# Designing a minibinder against UPF0102 protein CO102_01270

The target is UPF0102 protein CO102_01270 from Candidatus Brennerbacteria.

Target sequence: MKNDIGALGEGAAVQFLKRKGYTIVARNFRTKIGELDIICRKGDTIIFVEVKALQMYGADTPDNDFLPEMHFTPSKFHKMQRTALLYCKQNRINPECSMRFDLIAIDADENGNAKDIRHYENLGE

Starting binder, 67 residues: MPLDPDRDVAAVALEFLRSGAWREMSDEEFERALARIAARLGSMGSFILRVLRDERERWRRRARRRR

Structure prediction before any mutation:
Amino acid sequence: MKNDIGALGEGAAVQFLKRKGYTIVARNFRTKIGELDIICRKGDTIIFVEVKALQMYGADTPDNDFLPEMHFTPSKFHKMQRTALLYCKQNRINPECSMRFDLIAIDADENGNAKDIRHYENLGE
Amino acid sequence: MPLDPDRDVAAVALEFLRSGAWREMSDEEFERALARIAARLGSMGSFILRVLRDERERWRRRARRRR
């Protein structure tokens, strides 16, 4: 089974966003130049969310390789931004909507259950 | 020195995390260290600072719970 932790992480992120009052608009939007994991709305803002999840295998001490946030790079962010513009054009999103980019980082236990969820709102620009 | 932005973000943050010194710094020392890191990271600096602050706070909470 491929991408089990990624799929479980995305599912956990969706439930987390719903609990915080976001409306899920789309998932797994893919283009030739990039991907968008979750697209949601809150008020007049359309939010593009990247999900990074890592599974913890008994390691208790944080290490640079165990922070899912560290897998989010400027290159990935630029790809998100470009892909988001394609999404908005393709779906005729109201040009008055504000755009926002978020990251959700998830630590998963050995069973794939979300142990900790961290939400970083309004990345970079 | 010309630097690759993706490698700079990862390398600077990883070096700091691997040092471990951030766990025992005073709050003032920690914020000064973060300011130096942010000066090197450009547009990703604010995100990386949020990550590093969050990690230190989480580590402190875990350390208290393990006593």

All structures and binding effects here are computed rather than measured, and may be mistaken.

## Round 1

Q: In the binder's first helix, Pro5 grazes target Pro74 and Ala10 makes no lasting contact. In its third helix, Glu55 rests against target Leu67. If we introduce P5E, A10Q and E55H, should we expect improvement?

A: Yes, improvement is predicted, and this variant becomes the baseline. Glu5 sits more fully against Pro74, and His55 keeps the Leu67 contact. Gln10 reaches target Thr73 and hydrogen-bonds to the backbone of target Met70. That added reach plausibly helps, though no mutation is tested alone.

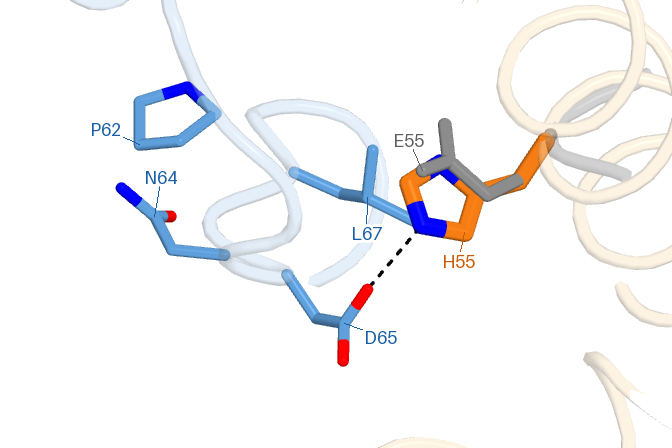
E55H near target Pro62, Asn64, Asp65 and Leu67, with the old side chain gray, the new one orange and target residues blue. These views use one predicted model apiece and draw its polar contacts as dashes; the description keeps to bonds found in a majority of the models.

## Round 2

Q: Binder His55 lies against target Leu67, while Arg66, near the binder's end, has no persistent partner. Does predicted binding survive H55Y and R66H intact?

A: Yes, intact, with no clear gain, so the baseline stays. Tyr55 retains Leu67 and adds a hydrogen bond to the backbone of target Asp63, while His66 remains unengaged. An extra hydrogen bond need not pay, perhaps because it replaces bonds to water.

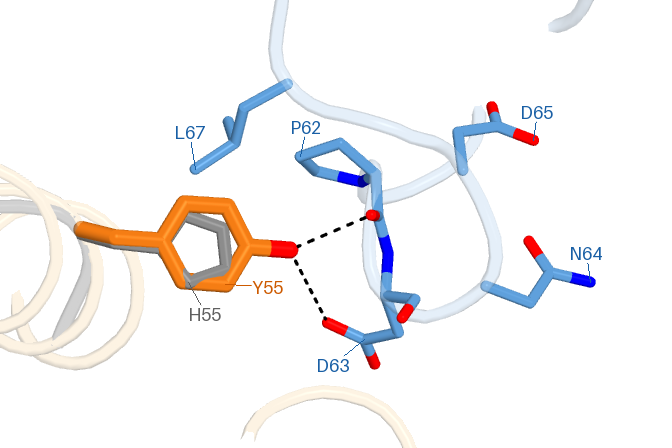
H55Y with target Pro62, Asp63, Asn64, Asp65 and Leu67.

## Round 3

Q: Pro2, in the binder's opening loop, has no regular contact with the target. Is the P2L variant an upgrade or a downgrade?

A: Neither; it is predicted to be a sideways move and is not kept. Leu2 brushes target Ser75 and His78, probably too lightly to matter.

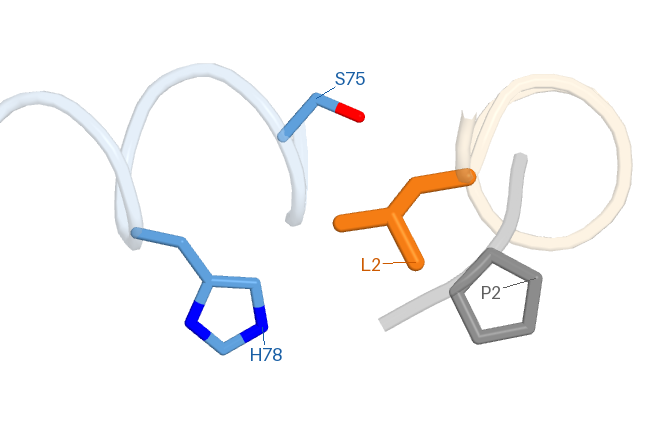
P2L with target Ser75 and His78.

## Round 4

Q: Binder Leu17, in helix 1, skims target Asp65 and Leu67. Phe47, in helix 3, nestles among target Phe72, Leu103, Tyr120 and Leu123. Should we expect L17I and F47K to improve the binder?

A: No, expect a steep decline. No reliable bound arrangement emerges, so new contacts cannot be read. The likelier cause is charged lysine replacing an aromatic ring in a hydrophobic patch, although L17I may contribute.

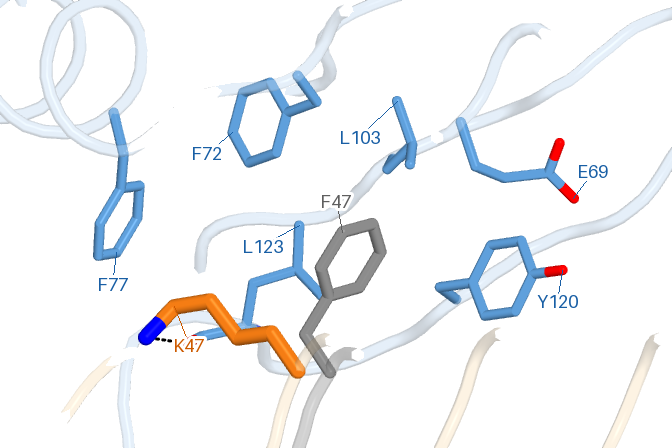
F47K with target Glu69, Phe72, Phe77, Leu103, Tyr120 and Leu123.

## Round 5

Q: Val51, one turn along the binder helix from Phe47, touches target Glu69, Met70 and Tyr120. Does binding survive V51T intact?

A: No, it is predicted to weaken. Thr51 keeps Glu69 and Met70 but loses Tyr120. Threonine has nearly valine's shape, with a hydroxyl replacing a methyl, so this spot appears to prefer a nonpolar side chain.

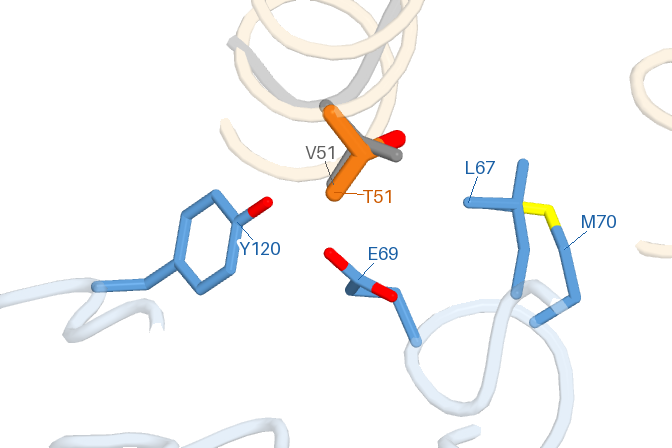
V51T with target Leu67, Glu69, Met70 and Tyr120.

## Round 6

Q: Binder Glu5 leans against target Pro74. Is E5S an upgrade or a downgrade?

A: Neither; the prediction hardly moves, and Glu5 stays. The shorter serine only just reaches Pro74, suggesting that neither glutamate's charge nor its length matters much here.

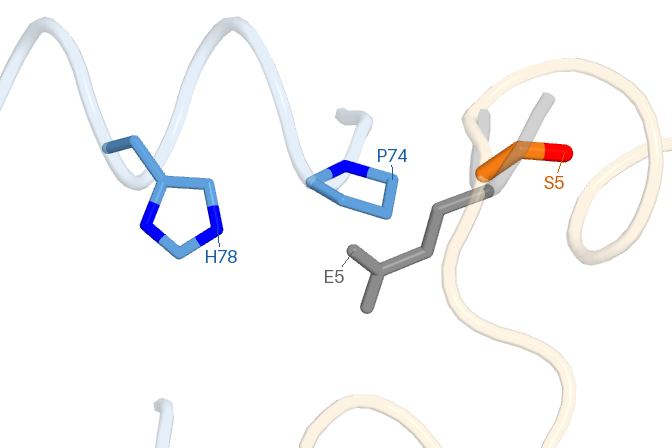
E5S with target Pro74 and His78.

## Round 7

Q: Along binder helix 1, Glu5 touches target Pro74, Gln10 engages target Thr73 and the Met70 backbone, and Leu17 grazes target Asp65 and Leu67. If we introduce E5L, Q10E and L17F, should we expect improvement?

A: No, expect a decline. Leu5 holds Pro74 and Phe17 settles against target Asn64 and Leu67. Glu10 hydrogen-bonds to target His71 but gives up both earlier contacts, and binder Val51 loses Met70. Unlike glutamine, charged glutamate cannot donate a hydrogen bond to a backbone carbonyl, which may be part of the combined cost.

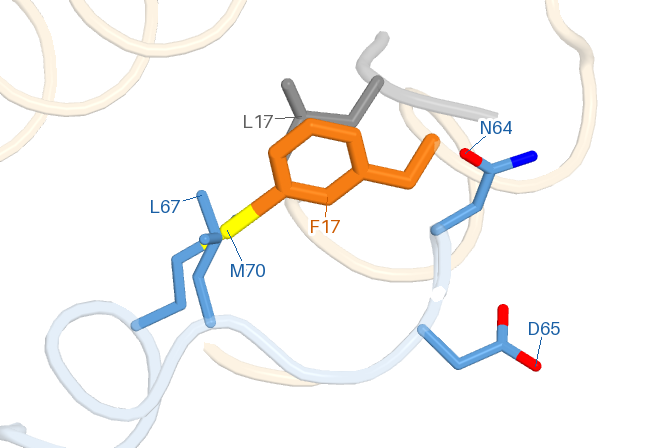
L17F with target Asn64, Asp65, Leu67 and Met70.

## Round 8

Q: Neither binder Pro2 nor Gly45, early in helix 3, stays in touch with the target. Does binding survive P2L and G45A intact?

A: Yes, and it is predicted to improve, giving a new baseline. Leu2 now lies against target Ser75 and His78, and binder Ile48 gains target Met70. Ala45 makes no lasting contact. Since P2L alone was neutral, G45A seems to make the difference, by itself or with Leu2. Alanine favors a helix more than glycine does and may steady the stretch carrying Phe47.

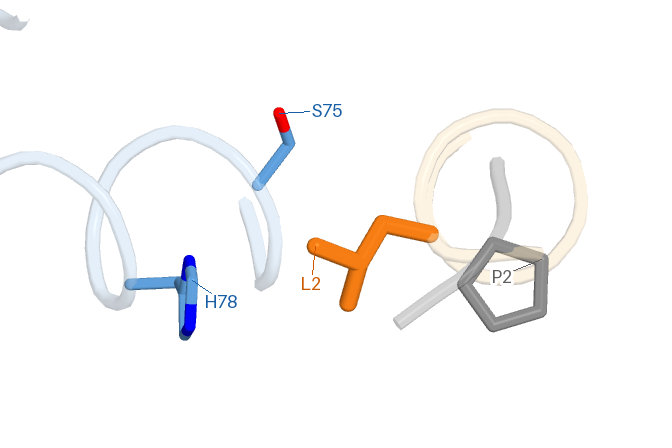
P2L with target Ser75 and His78.

## Round 9

Q: In binder helix 3, Arg50 hydrogen-bonds to the backbone of target Glu121. Arg58 forms a salt bridge with target Asp116 and lies along target Arg118, despite their like charges. Is the R50Y and R58E variant an upgrade or a downgrade?

A: A large predicted downgrade. Tyr50 rests on target Tyr120 without the backbone bond, Glu58 disengages, and binder Phe47 loses target Phe72. Repulsion between Glu58 and Asp116 may compound the lost polar links.

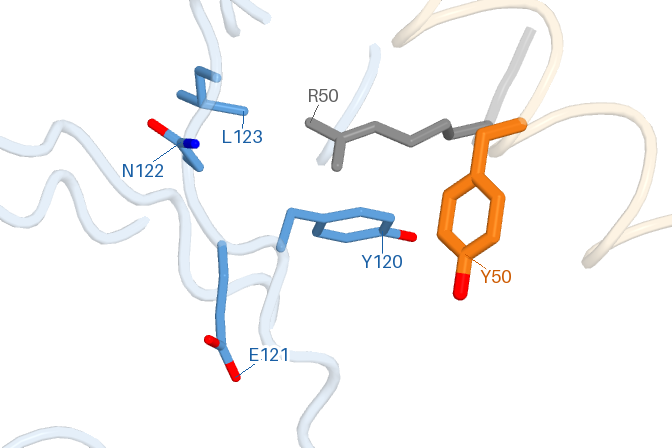
R50Y with target Tyr120, Glu121, Asn122 and Leu123.

## Round 10

Q: Binder Glu5 contacts target Pro74, and Val51 fits against target Glu69, Met70 and Tyr120. Should we expect E5W and V51Y to improve the binder?

A: No, expect a severe decline, with no dependable placement on the target. Position 5 has accepted serine, so suspicion falls more on tyrosine crowding valine's space, though the bulky tryptophan cannot be cleared.

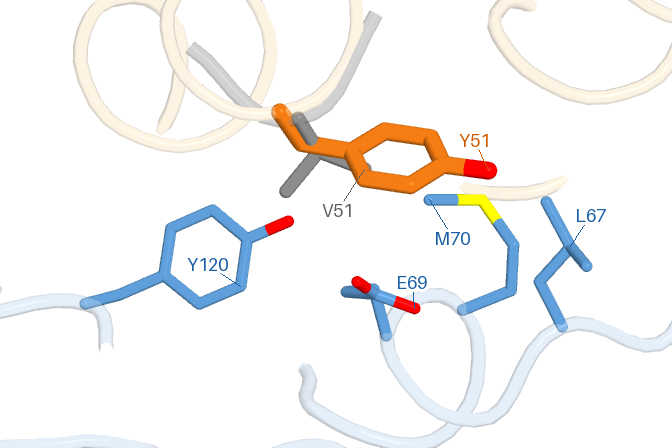
V51Y with target Leu67, Glu69, Met70 and Tyr120.

## Round 11

Q: Binder Arg50 reaches the backbone of target Glu121 with a hydrogen bond. Does binding survive R50S intact?

A: No, it weakens in the prediction. Ser50 touches target Tyr120 but drops the bond. Elsewhere, binder Arg18 replaces Arg23 as the salt-bridge partner of target Asp65. Position 50 probably needs a long hydrogen-bond donor to reach the target's strand.

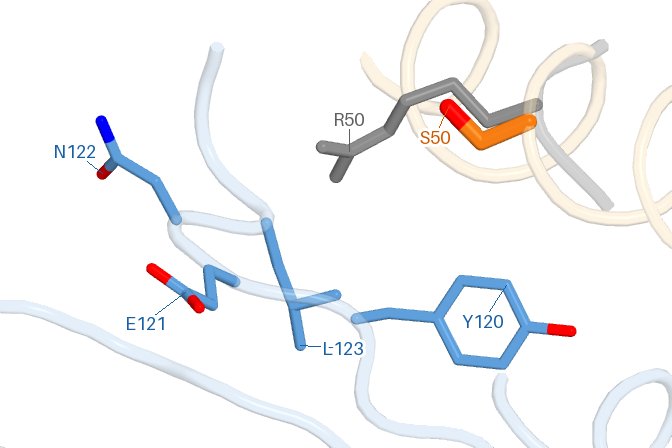
R50S with target Tyr120, Glu121, Asn122 and Leu123.

## Round 12

Q: Asp54, within binder helix 3, has only a glancing contact with target Tyr120. Is D54P an upgrade or a downgrade?

A: A predicted downgrade. Pro54 loses touch with the target, and binder Arg58, a turn later, loses target Asp116 and Arg118. Proline lacks the backbone NH that a helix relies on, so it likely distorts this segment and displaces its neighbors.

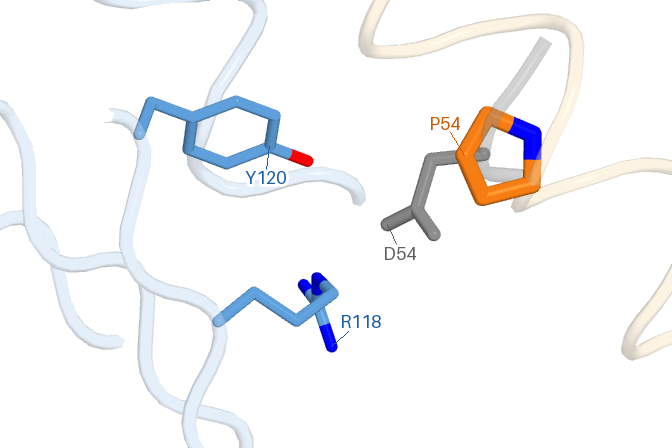
D54P with target Arg118 and Tyr120.

## Round 13

Q: Binder Arg58 pairs with target Asp116 and runs beside target Arg118. If we introduce R58M, should we expect improvement?

A: No, expect a decline. Met58 merely brushes Asp116, with neither the salt bridge nor the Arg118 contact. Methionine is also long and flexible, so arginine's charged, flat tip appears to be worth more than any repulsion from Arg118.

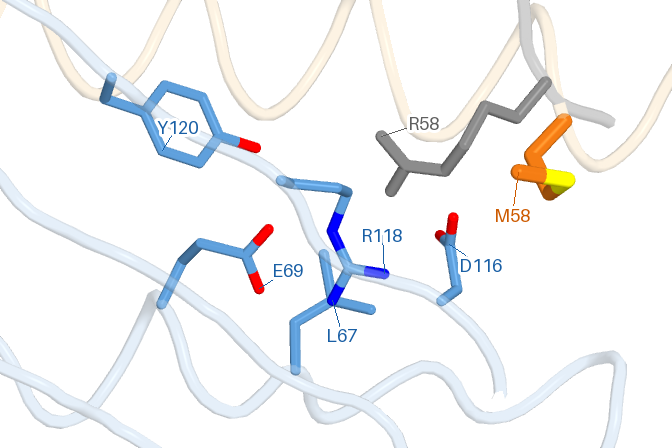
R58M with target Leu67, Glu69, Asp116, Arg118 and Tyr120.

## Round 14

Q: Asp6, in binder helix 1, hydrogen-bonds to target Thr73 and the Ser75 backbone. Binder Gln10 engages target Met70 and Thr73, and Arg58 engages target Asp116 and Arg118. Does binding survive D6S, Q10N and R58E intact?

A: No, it is predicted to weaken greatly. Ser6 only skims Thr73, Asn10 keeps the Met70 backbone bond but loses Thr73, and Glu58 again finds no partner. Both helices seem to loosen their hold, and the blame cannot be divided.

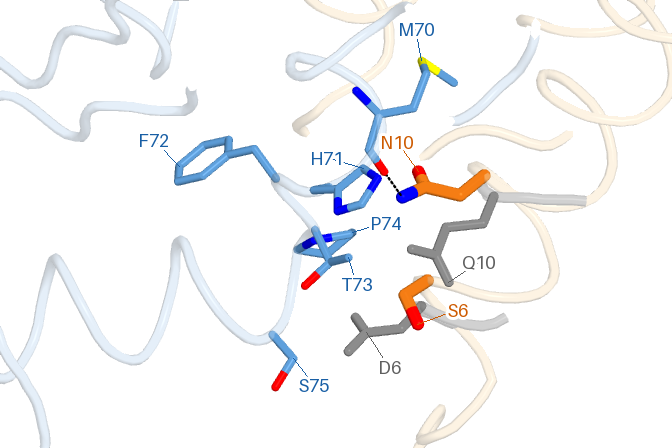
D6S and Q10N with target Met70, His71, Phe72, Thr73, Pro74 and Ser75.

## Round 15

Q: Binder Leu2 rests against target Ser75 and His78, while Gln10 touches target Thr73 and bonds to the Met70 backbone. Is the L2A and Q10I variant an upgrade or a downgrade?

A: Neither; the predicted result is about level, and the baseline stands. Ala2 just grazes Ser75, while Ile10 fits against both Met70 and Thr73. Nonpolar contact may substitute for the hydrogen bond, which therefore looks dispensable. Leu2 does not look essential either.

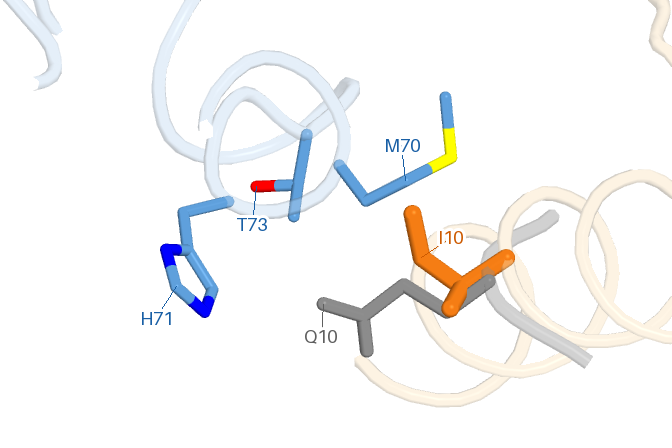
Q10I with target Met70, His71 and Thr73.

## Round 16

Q: Binder Gln10 engages target Met70 and Thr73, and Arg23, in a loop, pairs with target Asp65. Met44, starting helix 3, covers target Phe72, Thr73 and Pro74. Should we expect Q10L, R23D and M44Q to improve the binder?

A: No, expect a large decline. Leu10 keeps only Met70, Gln44 keeps only Pro74, and Asp23 disengages as binder Arg18 takes over Asp65. Poorer coverage of Phe72 and Thr73 is a plausible cause, as is a negative charge near Asp65, but neither is isolated.

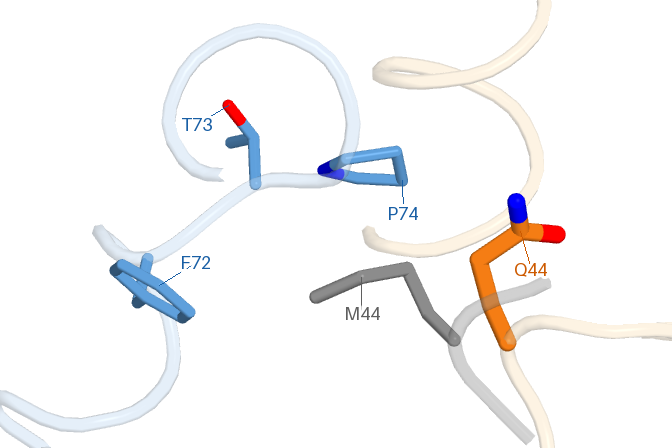
M44Q with target Phe72, Thr73 and Pro74.

## Round 17

Q: Leu3, in the binder's opening loop, makes no sustained contact with the target. Does binding survive L3T intact?

A: Yes, and improvement is predicted, so this becomes the baseline. Thr3 lightly touches target Ser75. Binder Arg18 takes over target Asp65 from Arg23, and Asp6 loses its hydrogen bond to target Thr73. These shifts do not clearly explain the gain; a small polar residue may simply suit this loop.

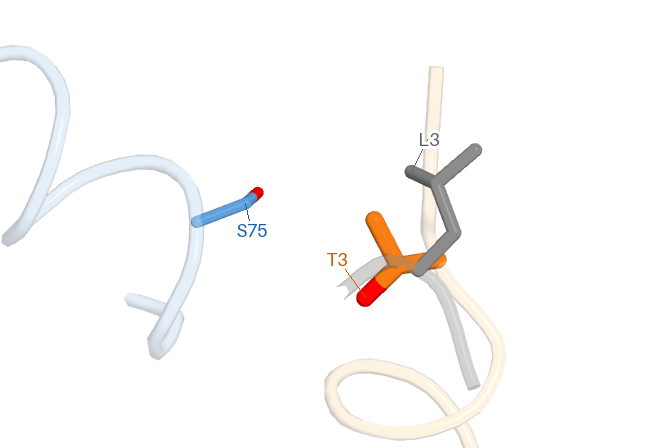
L3T with target Ser75.

## Round 18

Q: Binder Thr3 grazes target Ser75, and Arg50 bonds to the target's Glu121 backbone. Binder Phe47 sits among target Glu69, Phe72, Leu103, Tyr120 and Leu123. Is the T3N, F47W and R50H variant an upgrade or a downgrade?

A: A large predicted downgrade. Asn3 still grazes Ser75, but His50 loses the backbone bond. Trp47 keeps Phe72 and Leu123 and gains target Thr73, yet leaves Glu69, Leu103 and Tyr120. Binder Met44 and Val51 also shed contacts. The larger ring may fit poorly, although losing Arg50 was already costly in round 11.

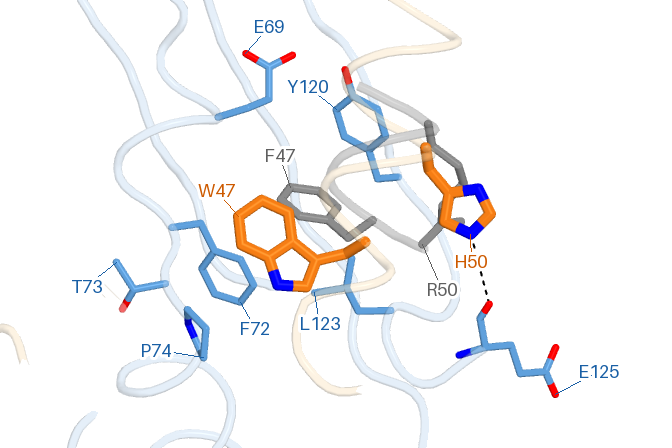
F47W and R50H with target Glu69, Phe72, Thr73, Pro74, Tyr120, Leu123 and Glu125.

## Round 19

Q: Binder Ser43, in the loop before helix 3, has no consistent target partner. If we introduce S43E, should we expect improvement?

A: No, expect no meaningful change, and Ser43 stays. Glu43 hydrogen-bonds to target His78, but a bond at the interface's edge probably gains little over water.

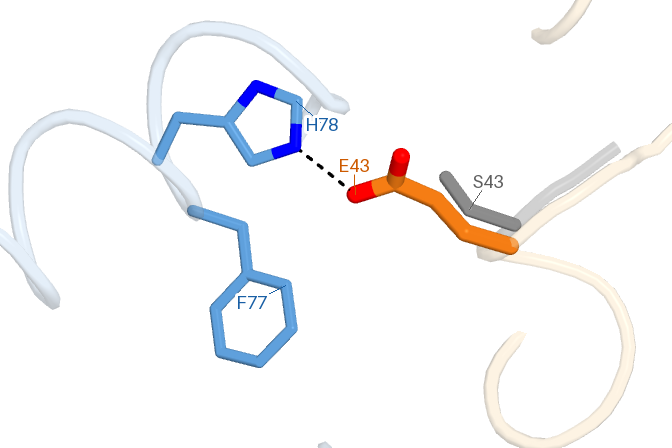
S43E with target Phe77 and His78.

## The resulting design

The best design is the round 17 baseline, carrying P2L, L3T, P5E, A10Q, G45A and E55H. It is predicted to be far better than the start, with a confidently modelled interface.

Final sequence: MLTDEDRDVQAVALEFLRSGAWREMSDEEFERALARIAARLGSMASFILRVLRDHRERWRRRARRRR

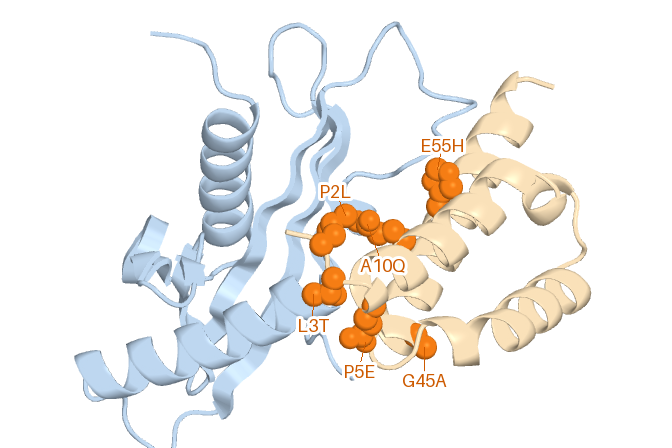
The final complex, with the target pale blue, the binder pale orange and side chains that differ from the start as orange spheres.

## What this target wants

The predictions favor a closely fitted nonpolar center on binder helix 3. Phe47 occupies the patch formed by target Phe72, Leu103, Tyr120 and Leu123. Met44 covers target Phe72 to Pro74, Ile48 meets target Met70, and small, nonpolar Val51 sits between target Met70 and Tyr120. Helix-friendly Ala45 appears to support this face.

Around that center, they favor arginine at binder position 50, reaching the target's Glu121 backbone, and at 58, beside target Arg118, although the Asp116 salt bridge is not evident in the final model. Helix 1 holds target Thr73 and Ser75 through Asp6 and engages target Met70 and Thr73 through Gln10, where isoleucine also seems acceptable. Threonine is preferred over leucine at binder position 3, while positions 2, 5, 43 and 55 allow some variety.

The predictions argue against a polar residue at binder position 51, proline at 54 and replacing either arginine. With less certainty, because these mutations came in groups, they also disfavor charge at 47, extra bulk at 47 or 51, glutamine at 44 and serine at 6.